# Antibody edits against an Aquimarina DUF4248 protein

The target is a DUF4248 domain-containing protein from Aquimarina, possibly just one domain of it.

Target sequence: MSGTIGKTNKRYKAVSKTVLHQAYQCSPYTFRQWIKKINRKLGSYSGGLYTPKQVKIIIDHLGEPPLLEDVIYQSKY

Starting antibody Fv, with each chain numbered sequentially: VH: QVQLVQSGAEVKKPGSSVKVSCKASGDISSNFTISWVRQAPGQGLEWMGGIIPLYDVTNYAPKFQDTVTITADKSTNTVYMEMRSLRSEDTAVYYCASTDHSTYLDFAFDPWGQGTLVTVSS VL: QSALTQPASVSGSPGQSITISCTGTSSNIGGFDLVSWYQQHPGKAPKLMIFDVSKRPSGVSNRFSGSKSGNTASLTISGLQVEDEADYYCSSFEPKIRRWVFGGGTKLTVL

Predicted structure:
Amino acid sequence: MSGTIGKTNKRYKAVSKTVLHQAYQCSPYTFRQWIKKINRKLGSYSGGLYTPKQVKIIIDHLGEPPLLEDVIYQSKY
Amino acid sequence: QVQLVQSGAEVKKPGSSVKVSCKASGDISSNFTISWVRQAPGQGLEWMGGIIPLYDVTNYAPKFQDTVTITADKSTNTVYMEMRSLRSEDTAVYYCASTDHSTYLDFAFDPWGQGTLVTVSS
Amino acid sequence: QSALTQPASVSGSPGQSITISCTGTSSNIGGFDLVSWYQQHPGKAPKLMIFDVSKRPSGVSNRFSGSKSGNTASLTISGLQVEDEADYYCSSFEPKIRRWVFGGGTKLTVL
């Protein structure tokens, strides 16, 4: 508890593939190659969005994107 | 299509600083990473760090985290690498290299700058 | 202390084929198809020869090919020519930490 708010509790957005690869600063082609090994875990991409659960699976695999603010909810303030 | 032109050779004393520039012919406020890679005489390539100029997002190899600062000036399409507390072991050719994240070449270094020799002599 | 392991040197005769290996980990070469190979002649900047494991940029001879198996990538140069004599570096990107790593380099001698 050394002067930081406890562990970060991030709520992931439902976001499109385009939002995700832009947040990672990579091409759509590269992004597809990066997630290939976890496609089974991800399940289907439907409705033009990844769900928050799928976004978490991607981030657990790839690490946090450089533009993290594009894929998380800002809490109030 | 982008070309990278670096500043000229530098001779420095131990303990001083150096700031090397890398000017791009294209707009670096696009989806590019500019990285710095050094090569000591007779040695291999070593990635030091990079910047995404559009967002001012930097990332450094742990070895350089405390001594290197990478900055971008989007108005002049120029990236800078400053290394502090120079030692004789820092004598090397310093390259800048780009990655265009709008293409499928987006995690390869193409092009490279011509390199800048920094000599640190005591 | 390179993150990727390459042999220090290889040699071949004109017209032969040679292969240069590059061994990493599951965090880079094994887990992702983000391997590049660079050729460097003395006094010159590196030149991209192979990207995405096996793809050639425009203007690179089809004598250069790349592959990987497990954690090991390979650069193969067929029909060796004297001008192929250079240093060769592999590189990989590690997405989770957003860092590039290089091999220690391989000196190719054409005898």
């Amino acid at each position: 508890m050394s002067g930081t708010i406890g562990k970060t509790n991030k709520r992931y957005k439902a976001v499109s593939k385009t939002v995700l690869h832009q947040a990672y600063q990579c091409s759509p082609y590269t992004f597809r190659q990066w997630i290939k090994k976890i496609n089974r875990k991800l399940g289907s991409y439907s409705g033009g969005l990844y769900t928050p659960k799928q976004v978490k699976i991607i981030i657990d695999h790839l690490g946090e994107p450089p533009l993290l603010e594009d894929v998380i909810y800002q809490s109030k303030y | 299509q982008v070309q990278l032109v670096q500043s000229g050779a530098e001779v420095k004393k131990p303990g001083s600083s150096v700031k090397v520039s890398c000017k791009a012919s294209g707009d670096i406020s696009s989806n590019f990473t500019i990285s710095w890679v050094r090569q000591a005489p007779g040695q291999g390539l070593e990635w030091m760090g990079g910047i995404i100029p559009l967002y001012d997002v930097t990332n450094y190899a742990p070895k350089f985290q405390d001594t290197v600062t990478i900055t971008a000036d989007k108005s002049t399409n120029t990236v800078y690498m400053e290394m502090r507390s120079l030692r004789s072991e820092d004598t090397a050719v310093y390259y800048c290299a780009s990655t265009d994240h709008s293409t499928y070449l987006d995690f390869a270094f193409d092009p490279w700058g011509q390199g800048t020799l920094v000599t640190v002599s005591s | 202390q390179s993150a990727l392991t390459q042999p220090a040197s290889v040699s071949g005769s004109p017209g032969q084929s040679i292969t240069i290996s590059c061994t990493g980990t599951s965090s880079n070469i094994g887990g992702f198809d983000l391997v590049s190979w660079y050729q460097q002649h003395p006094g010159k900047a590196p030149k991209l020869m192979i990207f995405d494991v096996s793809k050639r940029p425009s203007g690179v001879s089809n004598r250069f090919s790349g592959s990987k198996s497990g954690n090991t990538a390979s650069l193969t140069i067929s029909g060796l020519q004297v001008e192929d004599e250079a240093d060769y570096y592999c590189s990989s990107f590690e997405p989770k930490i957003r860092r590039w790593v290089f091999g220690g380099g391989t000196k190719l001698t054409v005898l």

Every structure and outcome here reflects a prediction model's view of the interface, and none is a laboratory measurement.

## 1. H:Y104P

The edit H:Y104P leaves predicted binding about the same. The prefixes H: and L: mark the antibody's heavy and light chains, and target residues have none. In CDR-H3, H:Tyr104 rests against Tyr29, whereas proline keeps no steady contact, so this aromatic pairing seems dispensable. The starting design remains the parent, the best design so far.

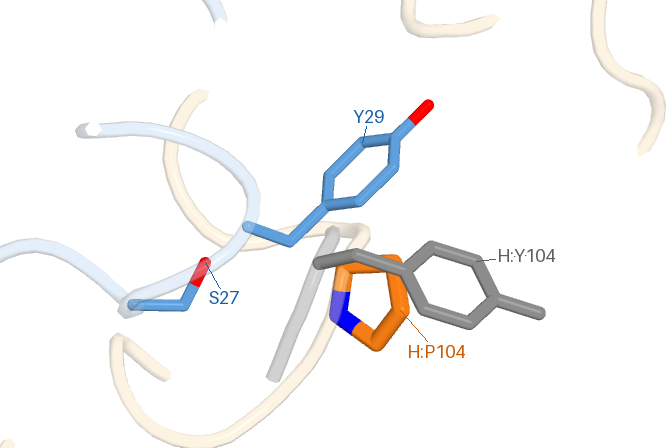
H:Y104P near Ser27 and Tyr29, with the old side chain gray, the new one orange and target residues blue. Dashes in these pictures mark polar contacts in a single prediction; the text counts only contacts that most of the models share.

## 2. L:K96W

With L:K96W, the modelled interaction gets weaker. The parent's L:Lys96, in CDR-L3, hydrogen-bonds to the Asp60 backbone and lies against Leu62. The variant cannot be placed reliably on the target, perhaps because a rigid indole cannot follow the path of lysine's flexible chain. The parent stays.

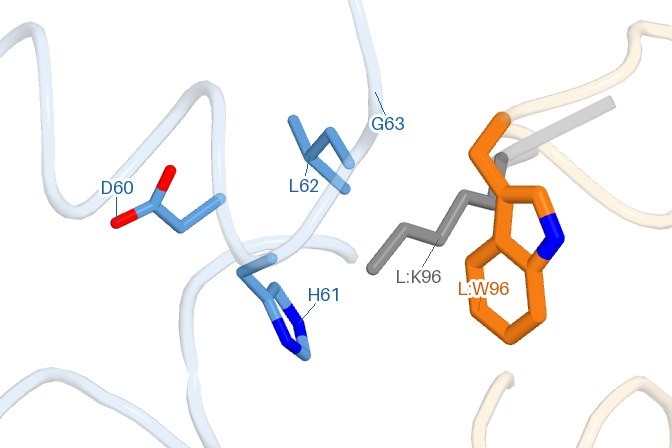
L:K96W near Asp60, His61 and Leu62, overlaid on the parent's pose.

## 3. H:Y55F and H:F107L

Together, H:Y55F and H:F107L are predicted to destabilize the complex. H:Tyr55 in CDR-H2 meets Gln25 and Leu67, while H:Phe107 in CDR-H3 covers Cys26, Thr30 and Trp34. The edits remove a hydroxyl and an aromatic ring, respectively, but the resulting pose is too uncertain to show which matters. Neither is kept.

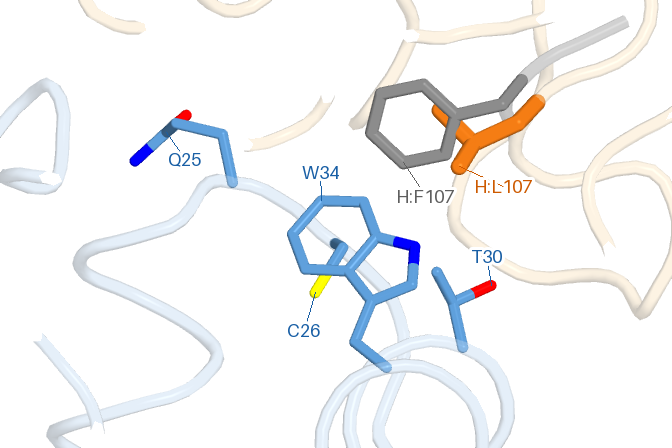
H:F107L beside Cys26, Thr30 and Trp34.

## 4. H:F107L and L:P95L

Pairing H:F107L with L:P95L gives weaker predicted binding. Both original residues touch Trp34, and the variant has no dependable pose. The recurrence of H:F107L suggests that leucine replaces the flat ring poorly, although losing proline's constraint on CDR-L3 could also contribute. The parent is unchanged.

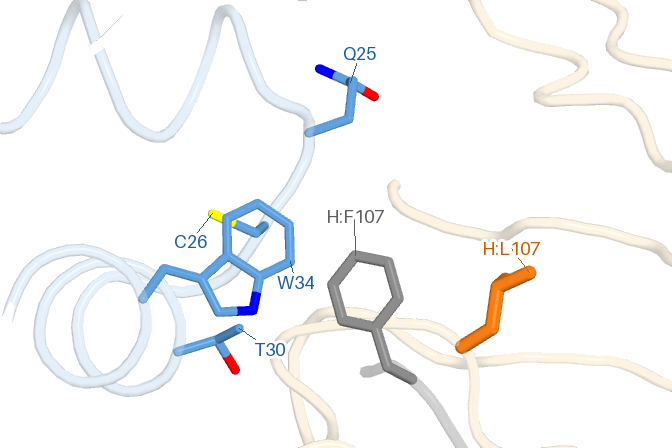
H:F107L with Cys26, Thr30 and Trp34, superimposed on the parent's pose.

## 5. H:D106E

The edit H:D106E is predicted to stabilize the complex. Like aspartate, glutamate in this CDR-H3 position hydrogen-bonds to Thr30 and to the side chain and backbone of Ser27, but it leans on Ser27 instead of Thr30.

Elsewhere, H:Phe107 leaves Thr30, and backbone hydrogen bonds from H:His101 to Ser27 and L:Gly30 to Lys37 disappear. The contacts alone do not explain the gain, though the extra methylene may let the carboxylate reach its partners more comfortably. This variant becomes the parent.

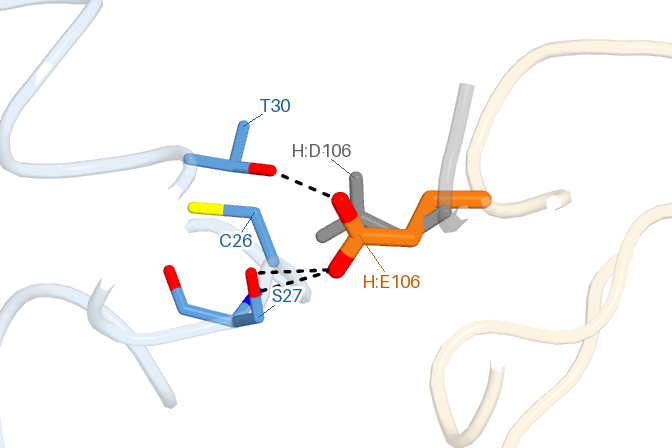
H:D106E next to Ser27 and Thr30.

## 6. H:E106D and L:F32Y

Predicted binding is weaker with H:E106D and L:F32Y. Aspartate restores its earlier contacts, and L:Lys55 hydrogen-bonds to Tyr29. In CDR-L1, L:Phe32 lies against Trp34 and Leu62, whereas tyrosine moves to His61 and hydrogen-bonds to its backbone. The return to aspartate could explain the loss by itself, leaving tyrosine's effect unclear. Both edits are dropped.

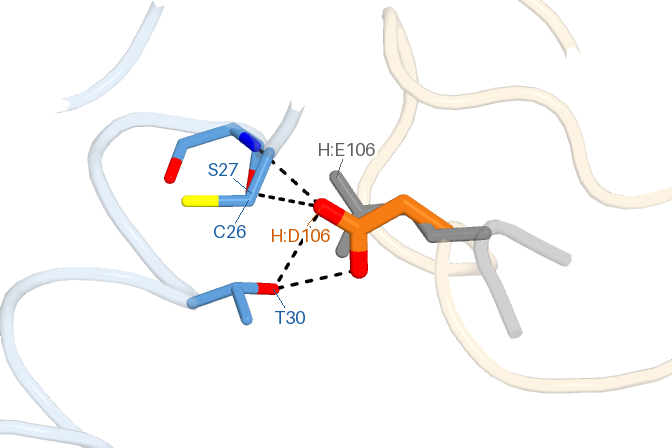
H:E106D alongside Ser27 and Thr30.

## 7. H:I52R and H:E106Y

Combining H:I52R and H:E106Y makes the modelled interaction much weaker. One puts a long, charged side chain where CDR-H2 makes a nonpolar contact with Pro66. The other replaces the carboxylate at Ser27 and Thr30 with a bulky ring. Either could explain why no convincing pose emerges, and the parent stands.

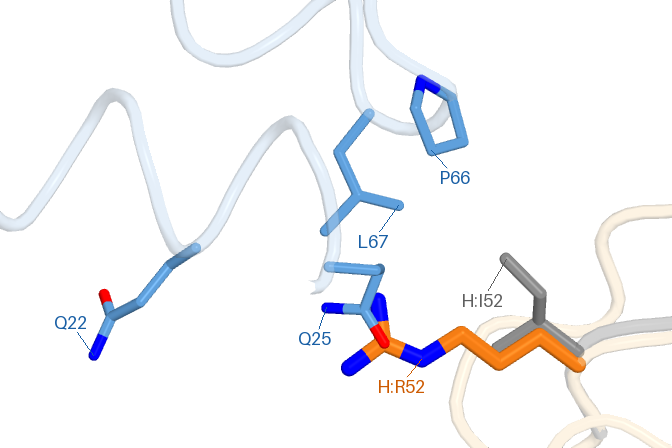
H:I52R near Gln25, Pro66 and Leu67, overlaid on the parent's pose.

## 8. H:Y55F and H:E106P

The variant carrying H:Y55F and H:E106P has weaker predicted binding. H:Phe55 preserves tyrosine's contacts with Gln25 and Leu67, but H:Pro106 offers no side-chain hydrogen bonds and loses hold of the target. The pose shifts: L:Asp33 gains a salt bridge to Lys36, while H:Ile52 leaves Pro66 and H:Phe107 trades Cys26 for Thr30. The missing carboxylate is the likelier cause, though it is not isolated. Neither edit carries forward.

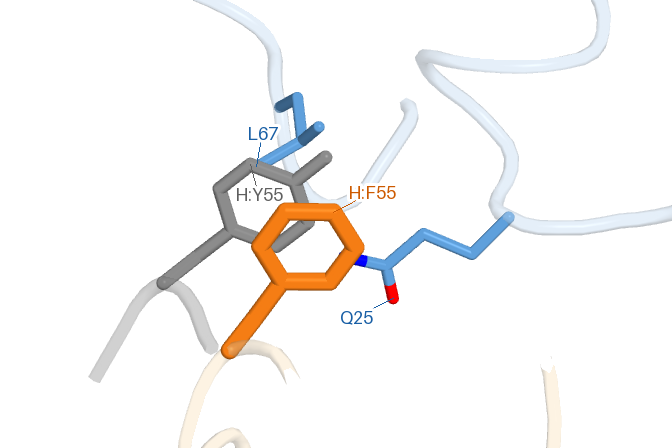
H:Y55F beside Gln25 and Leu67.

## 9. L:G31R and L:R98K

L:G31R with L:R98K is predicted to destabilize the complex greatly. L:Gly31 in CDR-L1 only grazes Lys37, while L:Arg98 in CDR-L3 hydrogen-bonds to the Tyr24 backbone and rests on Pro66. The variant's placement is uncertain. A new positive charge might repel Lys37, or lysine might poorly mimic arginine's flat guanidinium group. The parent is retained.

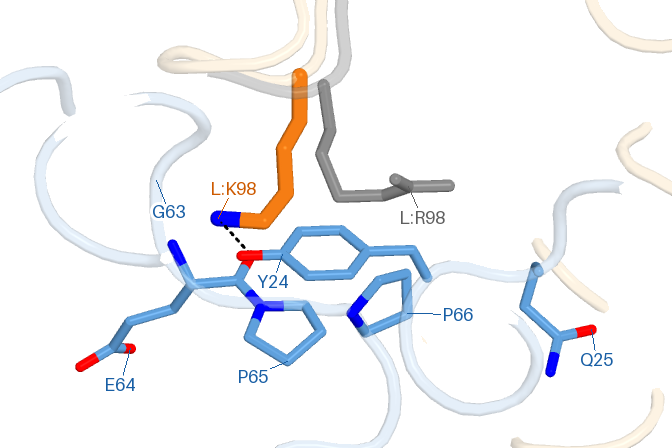
L:R98K near Tyr24, Gln25 and Pro66.

## 10. H:Y104P

On the current parent, H:Y104P leaves the modelled interaction essentially unchanged. Neither tyrosine nor proline touches the target steadily in this background, which fits a position peripheral to the interface. The parent keeps its tyrosine.

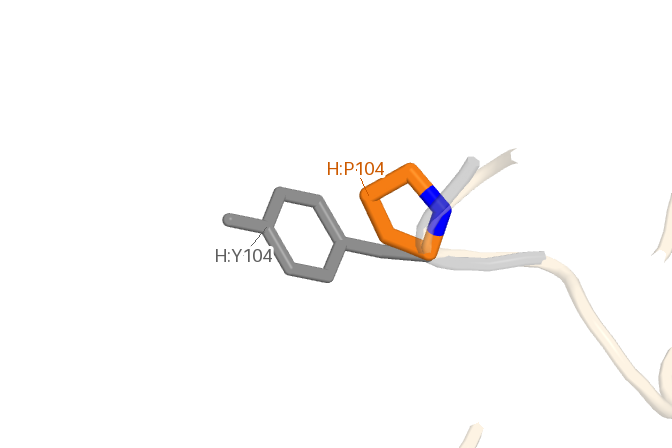
H:Y104P, with no target residue close enough to be drawn.

## 11. H:N31V and H:Y55D

With H:N31V and H:Y55D, predicted binding is far weaker. H:Asn31 in CDR-H1 merely brushes Gln25, whereas H:Tyr55 lies across Gln25 and Leu67. A short, charged aspartate plausibly suits that leucine poorly, but the edits come together and yield no trustworthy pose. Both are discarded.

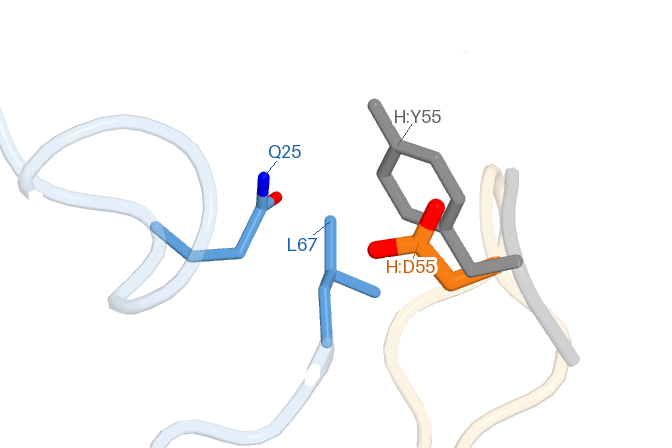
H:Y55D with Gln25 and Leu67, superimposed on the parent's pose.

## 12. H:Y104P and L:L34Q

The modelled interaction gets stronger with H:Y104P and L:L34Q. H:Pro104 still has no steady partner. In CDR-L1, L:Gln34 keeps leucine's contact with Trp34 and adds a hydrogen bond to it, plausibly through the indole NH. Nearby, the L:Gly31 backbone hydrogen-bonds to Gln33, which L:Asp33 now also touches.

Since H:Y104P alone makes little difference on the same parent, glutamine probably supplies the gain. Both edits enter the new parent.

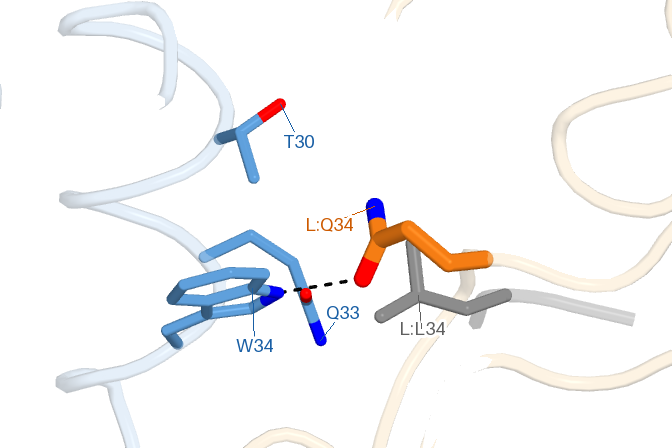
L:L34Q beside Thr30, Gln33 and Trp34.

## 13. H:H101Q and L:R98Y

Together, H:H101Q and L:R98Y give stronger predicted binding. In CDR-H3, H:Gln101 stays against Gln25 but lacks histidine's hydrogen bond to that residue's backbone. L:Tyr98 takes over arginine's roles, bonding to the Tyr24 backbone and covering Pro66. L:Lys96 gains a backbone-to-backbone hydrogen bond with Leu62, while the recent Gln33 contacts vanish.

An aromatic face suits a proline ring, which may help, but neither edit can be credited separately. This variant is the next parent.

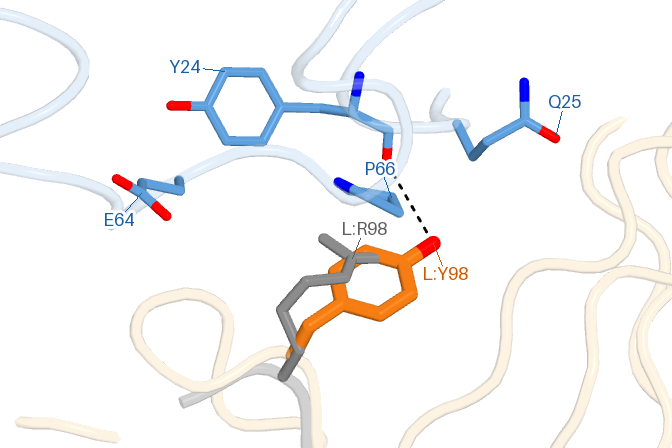
L:R98Y near Tyr24 and Pro66.

## 14. L:K96L and L:Y98Q

The pair L:K96L and L:Y98Q is predicted to destabilize the complex. L:Leu96 only skims the stretch from Asp60 to Gly63, losing the backbone bond and close contact with Leu62. L:Gln98 touches Tyr24 without the hydrogen bond and no longer covers Pro66. Both shorter side chains may lack the necessary reach, and the parent stays.

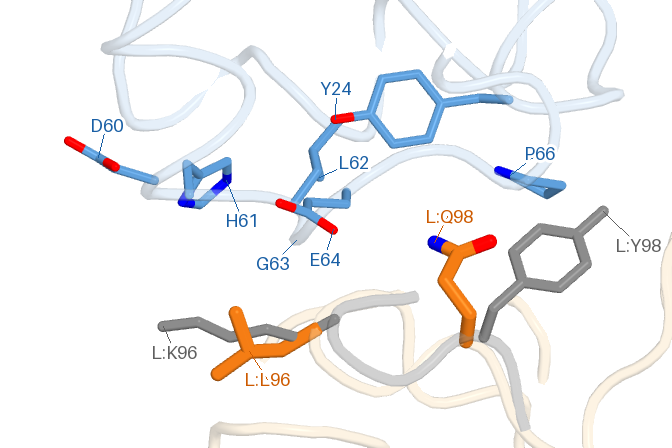
L:K96L and L:Y98Q with Tyr24, Asp60, Leu62 and Pro66.

## 15. L:K96R

Predicted binding is about the same after L:K96R. Arginine preserves the Leu62 contacts, lies against His61 and hydrogen-bonds to the backbones of Asp60 and His61. Meanwhile L:Tyr98 loses its bond to Tyr24, possibly offsetting those gains. A long, basic side chain seems to fit this helix end, and the parent keeps lysine.

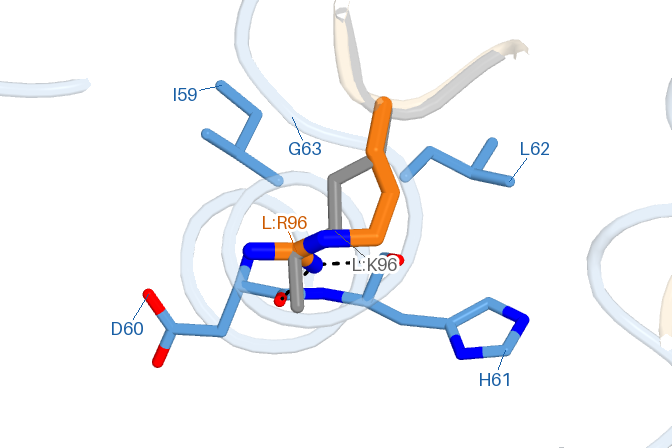
L:K96R beside Asp60, His61 and Leu62.

## 16. L:F32V

With L:F32V alone, the modelled interaction gets much weaker. Phenylalanine spans Trp34 and Leu62, which belong to separate target helices, and the valine variant has no reliable pose. Valine is also hydrophobic but probably too small to bridge them. The edit is not kept.

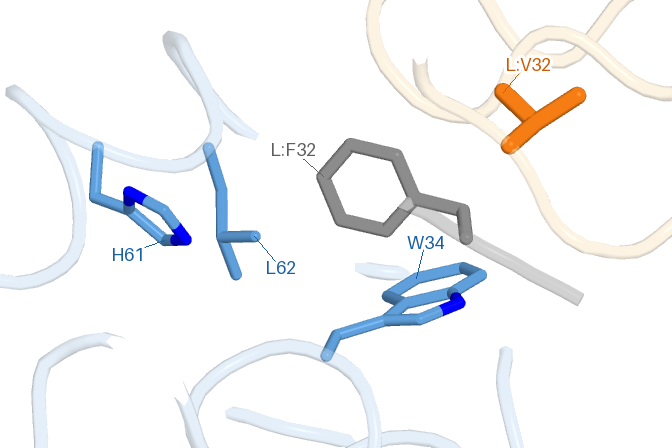
L:F32V near Trp34, His61 and Leu62.

## 17. H:F107Y and L:Y98N

H:F107Y combined with L:Y98N gives far weaker predicted binding. The added hydroxyl may crowd the site where H:Phe107 meets Cys26 and Trp34, while asparagine may be too short to serve both Tyr24 and Pro66. With the pose unresolved, these explanations cannot be separated. The parent stands.

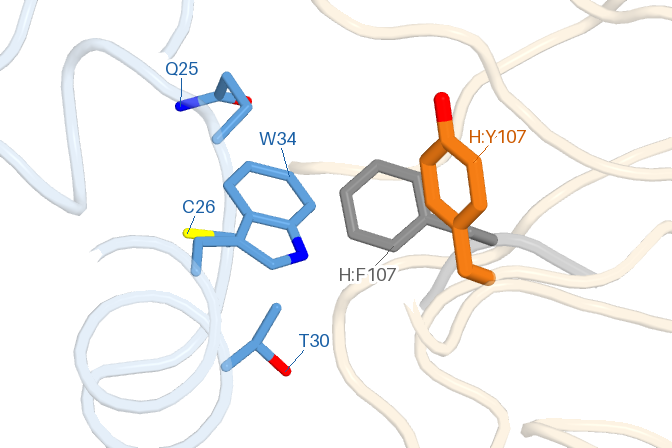
H:F107Y with Cys26, Thr30 and Trp34, overlaid on the parent's pose.

## The resulting design

The best design is variant 13, carrying H:H101Q, H:Y104P, H:D106E, L:L34Q and L:R98Y. Its interface is modelled with confidence, and its predicted binding is far stronger than that of the starting design.

Final sequences: VH: QVQLVQSGAEVKKPGSSVKVSCKASGDISSNFTISWVRQAPGQGLEWMGGIIPLYDVTNYAPKFQDTVTITADKSTNTVYMEMRSLRSEDTAVYYCASTDQSTPLEFAFDPWGQGTLVTVSS VL: QSALTQPASVSGSPGQSITISCTGTSSNIGGFDQVSWYQQHPGKAPKLMIFDVSKRPSGVSNRFSGSKSGNTASLTISGLQVEDEADYYCSSFEPKIYRWVFGGGTKLTVL

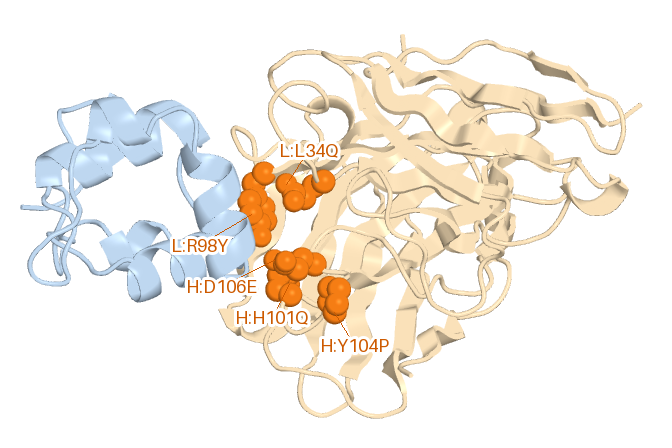
The whole final complex, with the target pale blue, the binder pale orange and side chains that differ from the start as orange spheres.

## What this target wants from a binder

The predictions favor surrounding Trp34 with the rings of H:Phe107, L:Phe32, L:Phe93 and L:Pro95, plus a hydrogen-bonding glutamine at L:34. At Ser27 and Thr30, they favor a carboxylate from H:106, with glutamate ahead of aspartate.

Around Gln25, Pro66 and Leu67, the best model uses H:Gln101, the aromatic H:Tyr55 and the nonpolar H:Ile52 and H:Val57. L:Tyr98 both covers Pro66 and bonds to the Tyr24 backbone, although its benefit is seen only alongside H:H101Q. Near Leu62, lysine or arginine suits L:96, while H:104 accepts tyrosine or proline.

The clearest things to avoid are shrinking L:Phe32 to valine and placing tryptophan at L:96. Paired edits also caution, less conclusively, against replacing H:Phe107, removing the H:106 carboxylate, shortening L:98, or putting charge at H:52 or H:55.